# Minibinder variants against a bacterial helix-turn-helix transcriptional regulator

Target, a bacterial helix-turn-helix transcriptional regulator: MVQLPQPALDRVFGALTDPTRRAMLARLAEDGSLSISELAKPLPMSLPAVMKHLDVLEGAGLVARQKAGRTVTCRLVGAPLEDAMAWLQRYARFWEESLDRLAAALERAP

Starting binder: SKEEEINKEIVDNIMEVIREERKFAKEMIDERVAKSGGNPDVKKALQEIFGESSKLDIERIKELVRKKSPKLYEMFVKKLQ

Structure prediction before any mutation:
């Protein structure tokens, strides 16, 4: 997977700063496609506030809106998340290697 | 005692590993933030991500140390504070 251009990846990380947006993404990941009304229903905020969160997520490329008959639905777009995770994998691999080294050192201790 | 001196060296080595990991994480964060033009939202997001990952990694180290020795574990936890 080719990494996103730098501004797009930055928008992904920026979009992930808000716990409401993270909850919205988690729900879309689990439930697939949801209408805007369905997504907003459990949230303790106005519909315009939900729409602003959706605008941020769509601007980051994490959500796509689509027409399904008379209804607009939202779905998770996975590729930008995959690119962000690939960048983060450098840290995860470094840490895993360090923990393996530490575990080996503990086994050699008297 | 010999055992206590050995345990202190082990804990010091563990703390050095943790320090190296935190330095690497800081370098990754700084690099990404610089590329973003200093974007505070990017900085905040990455600090939260690496902070949570570090907490989980520390708990993994605690478990490894606890399995090895309760005394070593007490020394390690005290050093973390």
């Amino acid at each position: 997977m080719v990494q996103l251009p730098q501004p797009a990846l930055d928008r992904v990380f920026g979009a992930l700063t808000d716990p409401t947006r993270r909850a919205m993404l988690a729900r879309l990941a689990e439930d697939g496609s949801l209408s805007i009304s369905e997504l907003a229903k459990p949230l303790p905020m106005s519909l315009p506030a939900v729409m602003k969160h959706l605008d941020v997520l769509e601007g980051a490329g994490l959500v796509a809106r689509q027409k399904a008959g008379r209804t607009v639905t939202c779905r998770l777009v996975g590729a930008p998340l995959e690119d962000a995770m690939a960048w983060l994998q450098r840290y995860a691999r470094f840490w895993e290697e360090s923990l393996d080294r530490l575990a080996a050192a503990l086994e050699r201790a008297p | 005692s010999k055992e206590e001196e050995i345990n202190k060296e082990i804990v010091d080595n563990i703390m050095e590993v943790i320090r190296e990991e935190r330095k690497f994480a800081k370098e990754m964060i700084d690099e990404r933030v610089a590329k973003s033009g200093g974007n505070p939202d990017v900085k905040k997001a990455l600090q939260e991500i690496f902070g949570e990952s570090s907490k989980l990694d520390i708990e993994r180290i605690k478990e490894l140390v606890r399995k090895k020795s309760p005394k070593l574990y007490e020394m390690f936890v005290k050093k973390l504070q």

All structures and binding outcomes here are predicted by computation, and none is measured.

1. K35A/E48V/D57M removes three charged side chains from the starting binder, which has no reliable pose from which to read contacts. The mutant ranks far higher and becomes the template, the best design so far, on which further replacements are made. In helix 2, V48 rests against target T17 and M57 against target W95 and L99, while A35 in helix 1 makes no lasting contact. Nonpolar side chains probably suit this largely hydrophobic surface better than carboxylates, although this mutant alone cannot divide the credit.

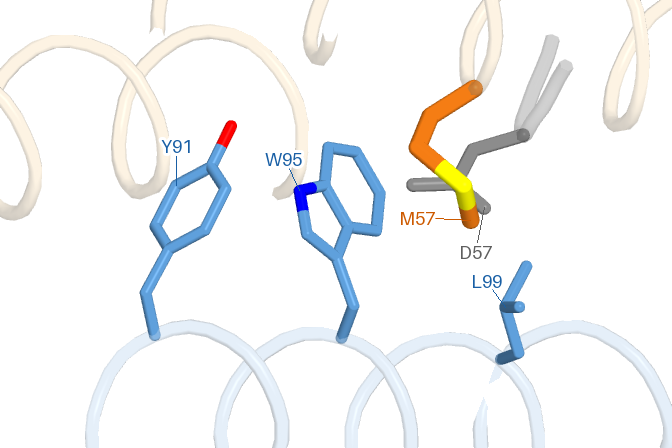
D57M beside target Y91, W95 and L99, with the old side chain gray, the new one orange and target residues blue. Dashes in these pictures mark polar contacts in a single prediction; a bond that most other predictions lack is treated as absent in the text.

2. M28D/A45N/V48H puts polar residues where M28 meets target W87 and Y91, A45 meets target F13, and V48 meets target T17. The combination is predicted to be severely damaging, and the template stays. No dependable pose remains. Burying polar groups against aromatic rings is a likely cost, but no single replacement can be blamed.

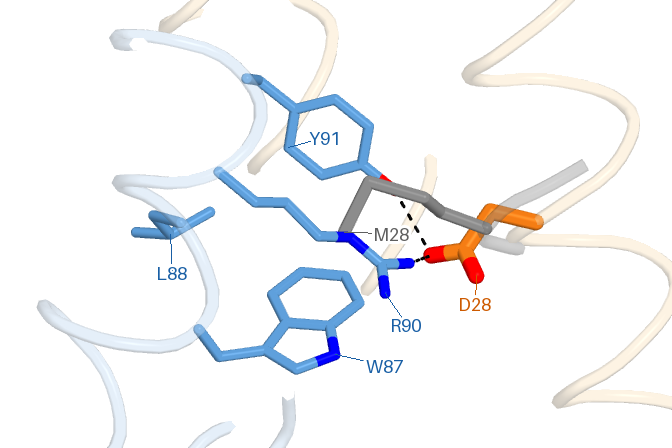
M28D with target W87, L88, R90 and Y91.

3. A45G/R60E changes two helix 2 residues: A45, which lies against target F13, and R60, which grazes target L99. The modelled interface improves, and both replacements enter the template. G45 only brushes target F13 and T17, and E60 has no stable contact. Elsewhere, the binder's F50 backbone gains a hydrogen bond to target Y91 and I61 reaches target L99, while links from E9 to target R108 and from R32 to target Q6 disappear. Helix 2 may settle more closely, through either replacement or both.

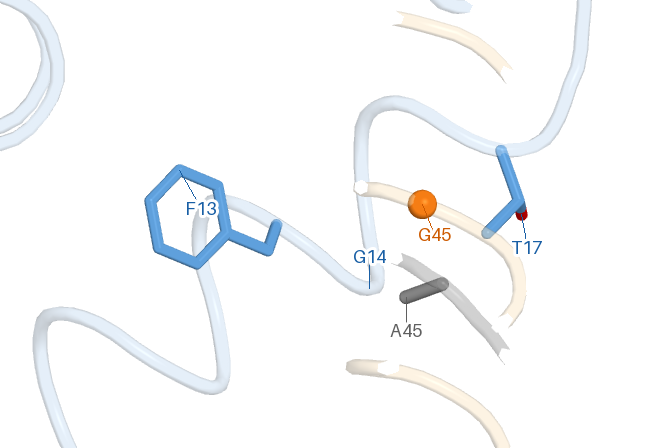
A45G with target F13, G14 and T17.

4. N7Y enlarges a residue early in helix 1 that just reaches target P110. It is expected to enhance affinity and joins the template. Y7 hydrogen-bonds to the backbone of target P110, at the end of the chain, and its longer reach plausibly helps secure this edge of the interface. Binder I10 shifts from target A109 to L106, binder V17 shifts from target L102 to F94, and binder R32 gains a hydrogen bond to the target's L4 backbone.

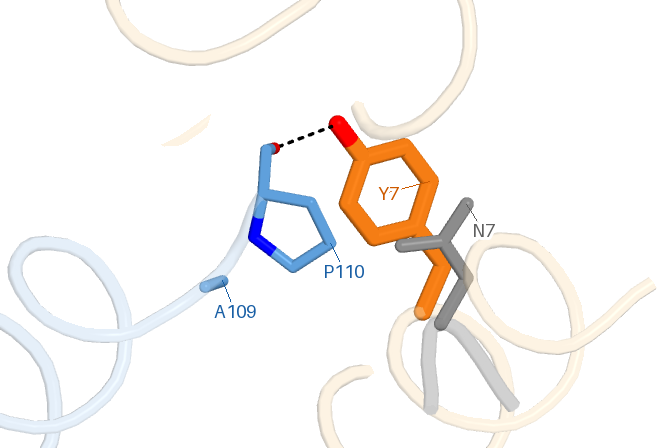
N7Y with target A109 and P110.

5. A35Y/G45L adds bulk at two lightly engaged positions, A35 near target Q3, L4 and P5, and G45 near target F13 and T17. The mutant ranks lower than the template and is set aside. L45 presses against target L16 and T17, Y35 skims target D10, and binder R32 loses its bond to target L4. The larger side chains may displace their neighbors, offsetting the added packing.

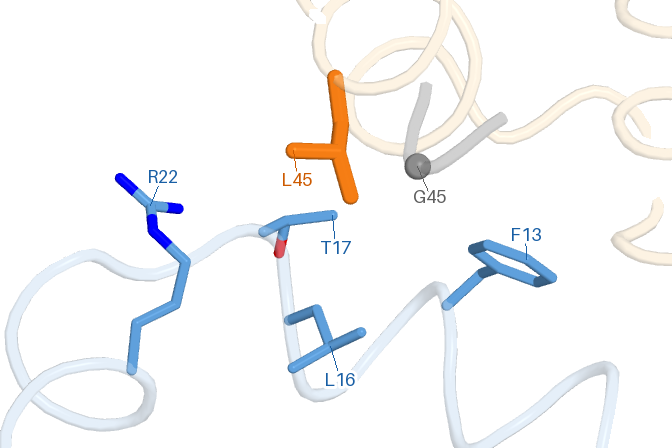
G45L with target F13, L16, T17 and R22.

6. F24Y/L72A adds a hydroxyl to the ring lying against target R90, Y91 and F94, and shortens a helix 3 residue that grazes target L106. The pair is expected to reduce affinity and is not kept. Y24 retains the same partners, A72 has no steady contact, and the contacts of V17 with target W95 and R32 with target L4 are lost. Either a partly buried hydroxyl or weaker support from helix 3 could be responsible.

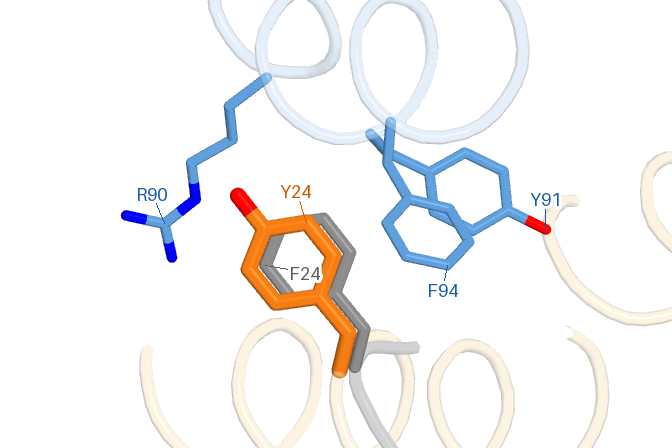
F24Y with target R90, Y91 and F94.

7. M57D restores the starting aspartate where methionine contacts target W95 and L99. The modelled interface deteriorates, so M57 stays. D57 hydrogen-bonds to target Y91 and W95 and still lies against the tryptophan, but it no longer reaches target L99. Binder Y7 also loses its hydrogen bond to target P110. The new polar bonds probably fail to repay the cost of stripping water from a charge in a hydrophobic patch.

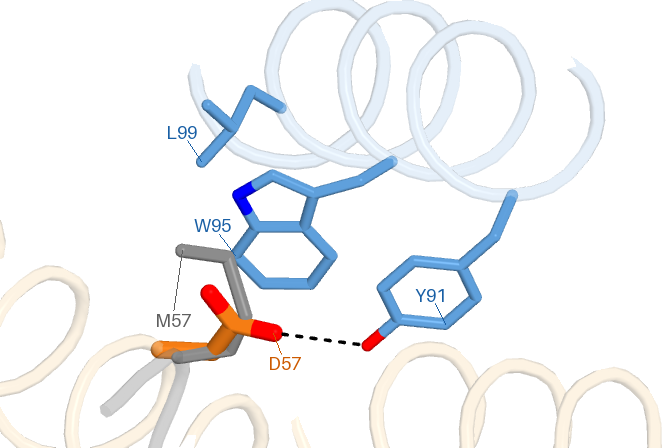
M57D with target Y91, W95 and L99.

8. S36N lengthens a helix 1 residue in marginal contact with target D10. This mutant ranks far lower, and the template keeps serine. N36 sits against target D10 and hydrogen-bonds to it, while binder R32 trades its bond to target L4 for contact with target L9, and binder E3 leaves target P110. Crowding near R32 is possible, but the contacts do not explain so large a drop.

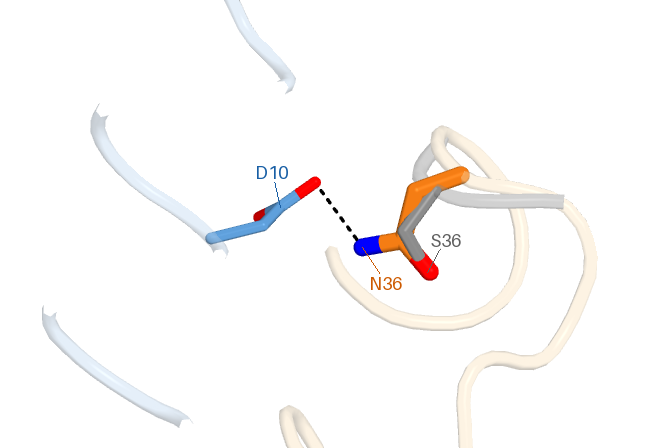
S36N with target D10.

9. R32I/L72K replaces an arginine that hydrogen-bonds to target Q3 and the L4 backbone, forms a salt bridge with target D10, and leans on target F13 and W87. Binder L72 only brushes target L106. Predicted affinity falls sharply, and neither replacement is kept. The binder can no longer be placed reliably. Isoleucine cannot reproduce the arginine's polar network, which is the likelier cause, though L72K may contribute.

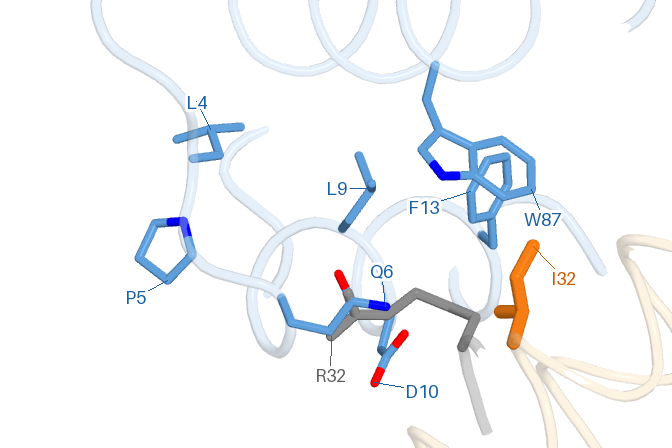
R32I with target L4, P5, Q6, L9, D10, F13 and W87.

10. E21Q/M57F alters E21, which hydrogen-bonds to target Y91 and lies along target Y91, F94 and W95, together with M57, which meets target W95 and L99. The pair is predicted to be damaging and is dropped. Q21 retains only target F94, whereas F57 keeps the methionine's partners and adds target S98. Binder V17 loses target F94 and W95. The missing glutamate bond or the bulkier ring may loosen helix 1 from the aromatic patch.

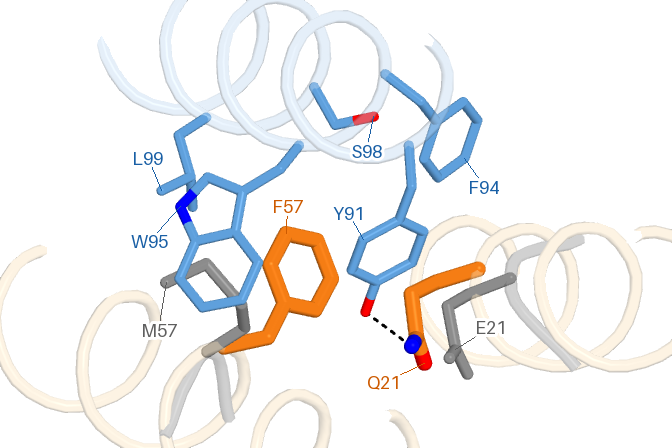
E21Q/M57F with target Y91, F94, W95, S98 and L99.

11. L46V shortens a helix 2 side chain seated against target F13 and W87. The mutant ranks lower, so leucine remains. V46 touches the same residues, but E3 loses target P110, V17 loses target S98, and R32 loses its bond to target L4. Valine probably fills the site less well, and its β-branched shape is less suited to a helix.

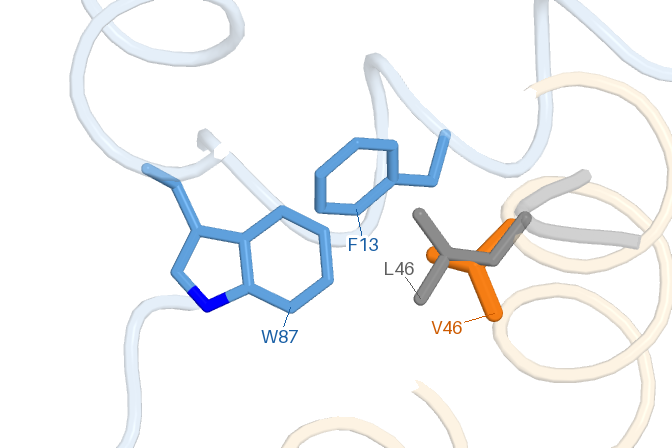
L46V with target F13 and W87.

12. V17L/M28F/L46M exchanges three hydrophobic residues for others. In the template, V17 contacts target F94, W95 and S98, M28 contacts target W87, R90 and Y91, and L46 contacts target F13 and W87. The modelled interface deteriorates badly, and the template is unchanged. No convincing pose is found, which suggests that shape matters as well as hydrophobicity at one or more of these positions.

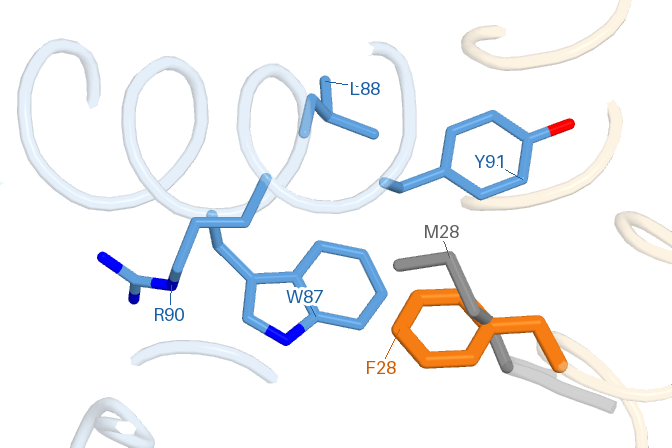
M28F with target W87, L88, R90 and Y91.

13. I6L/M28R/L46R changes I6, which rests on target P110, and puts arginines at the two positions that meet target W87 along with R90 and Y91 or with F13. It is expected to reduce affinity greatly and is discarded. The complex has no well-defined arrangement. Long, charged side chains are probably hard to bury here, particularly beside target R90, although their effects are not separated.

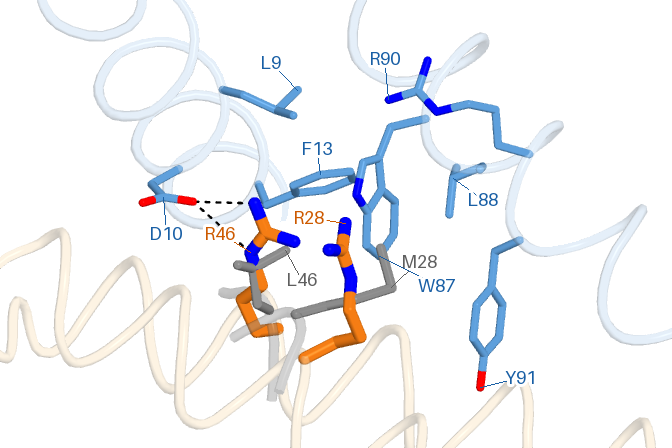
M28R/L46R with target L9, D10, F13, W87, L88, R90 and Y91.

14. E31V/K68F removes two charges. E31 hydrogen-bonds to target Q3 and forms a salt bridge with target R90, while K68 lies along target L106 and A109 and bonds to their backbone. The pair is predicted to be tolerated, ranking about level with the template, which is retained. V31 touches target M1 and Q3, and F68 covers target L106 and A109. These peripheral polar bonds may be worth little, or nonpolar contact may compensate for them.

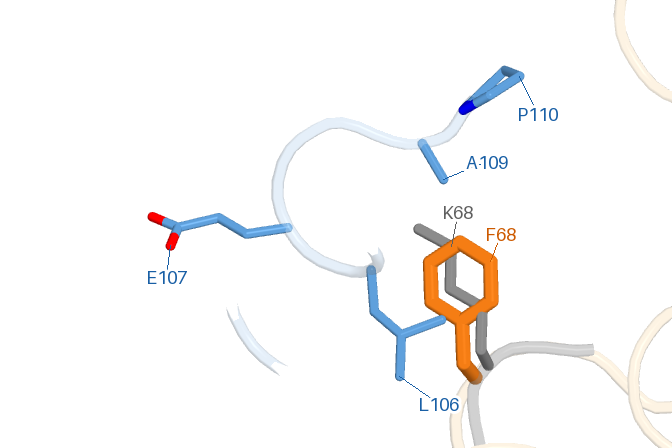
K68F with target L106, E107, A109 and P110.

15. S36N/M57L/V65D changes the serine near target D10, the methionine on target W95 and L99, and the valine on target L106. The mutant ranks far below the template and is not adopted. N36 again bonds to target D10, L57 keeps the methionine's partners, and D65 hardly reaches target L106. S36N alone causes a large drop, so the leucine cannot be judged. A charge facing target L106 may add to the cost.

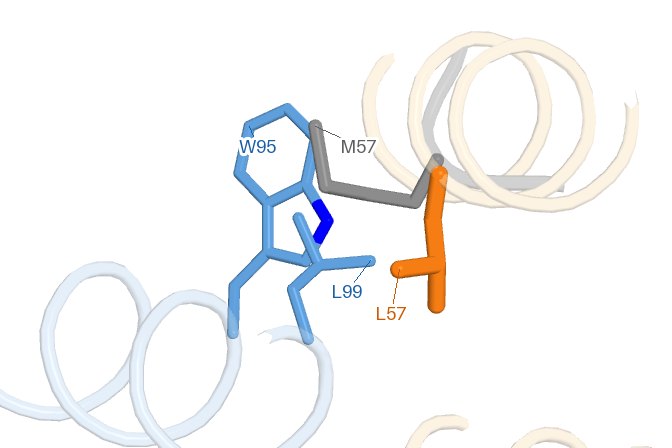
M57L with target W95 and L99.

16. I10V/M28Y trims the residue touching target L106 and puts a ring where methionine meets target W87, R90 and Y91. A large loss of affinity is expected, and the template stands. The prediction gives no trustworthy pose. The site around binder position 28 may need a flexible, nonpolar side chain, but I10V could share the blame.

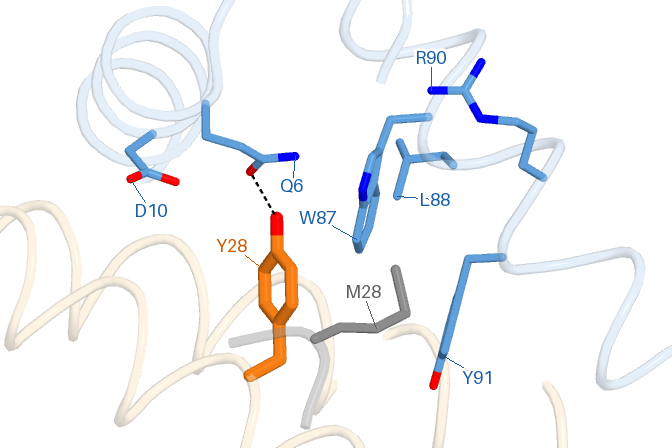
M28Y with target Q6, D10, W87, L88, R90 and Y91.

17. E21M replaces the glutamate that bonds to target Y91 and also contacts target F94 and W95. The modelled interface deteriorates, and E21 is retained. M21 touches all of these rings and target S98, but it makes no hydrogen bond. Binder V17 moves from target F94 and W95 to L102, and binder E20 gains a salt bridge with target R101. The glutamate's bond probably helps position helix 1 in a way that extra packing cannot.

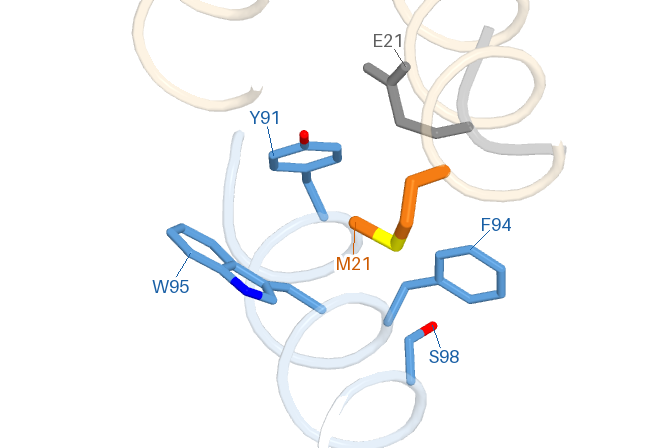
E21M with target Y91, F94, W95 and S98.

18. E21Q/L64K/K68H changes the hydrogen-bond partner of target Y91, a leucine that skims target L99, L102 and L106, and the lysine bonded to the backbone of target L106 and A109. This mutant ranks lower and is not carried forward. Q21 now bonds to the backbone of target F94 and H68 to that of target P110, while K64 remains marginal. Binder V17 again loses target F94 and W95. Every replacement of E21 shares that loss and lacks its bond to target Y91, suggesting a common cause.

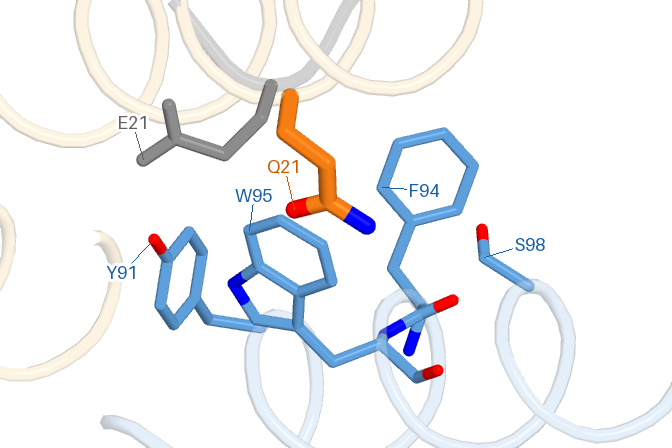
E21Q with target Y91, F94, W95 and S98.

19. V48E returns the starting glutamate to a position in light contact with target L16, T17 and R22. It is predicted to be highly damaging, so valine stays. E48 only grazes target T17 and forms no salt bridge with target R22. Farther away, V17 loses target W95 and S98, and E3 loses target P110. The sparse local contacts do not account for the size of the effect, though a poorly hydrated charge might shift the whole binder.

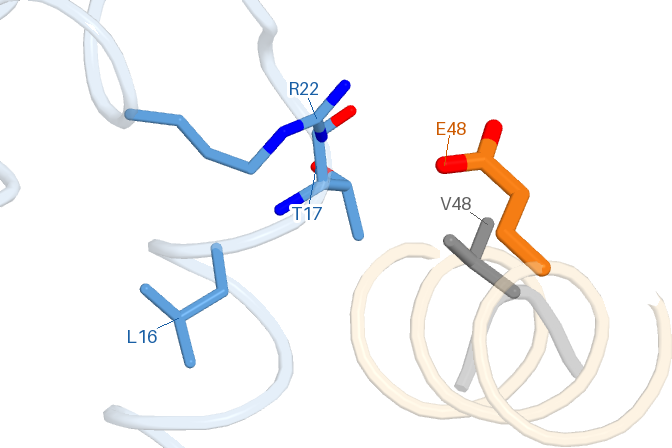
V48E with target L16, T17 and R22.

The best design is mutant 4, which carries N7Y/K35A/A45G/E48V/D57M/R60E and ranks far higher than the starting binder, with a confidently predicted interface.

Final sequence: SKEEEIYKEIVDNIMEVIREERKFAKEMIDERVAASGGNPDVKKGLQVIFGESSKLMIEEIKELVRKKSPKLYEMFVKKLQ

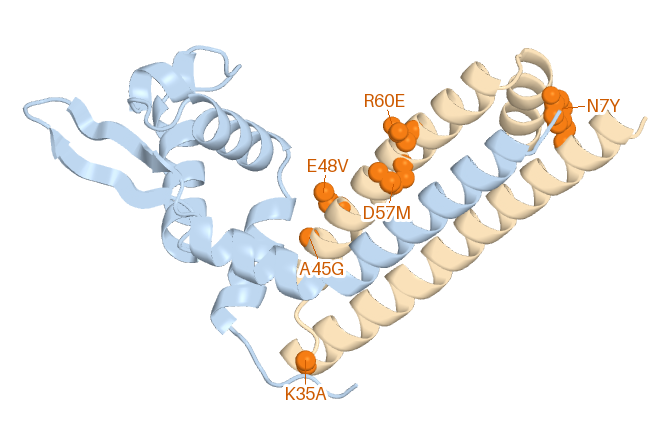
The final complex, with the target pale blue, the binder pale orange and side chains that differ from the start as orange spheres.

The predictions favor a binder whose first two helices cover the target's hydrophobic surface from F13 and W87, through Y91, F94 and W95, to L99, L102 and L106. Binder I10, I14, V17, F24 and M28 in helix 1, and L46, I49, F50, M57, I61 and V65 in helix 2, supply most of that cover. Single replacements support leucine over valine at binder position 46, valine over glutamate at 48, methionine over aspartate at 57, and serine over asparagine at 36. Methionine at 28 and a small residue at 45 also appear preferred, though only from combined replacements.

The favored polar contacts are specific: E21 to target Y91, Y7 to the backbone of target P110, and probably R32 to target Q3, L4 and D10. Binder positions 31 and 68 appear more permissive. The models argue against adding charge to the hydrophobic face, adding bulk around binder positions 28, 36 and 45, and assuming that a new hydrogen bond or extra packing will by itself enhance predicted affinity.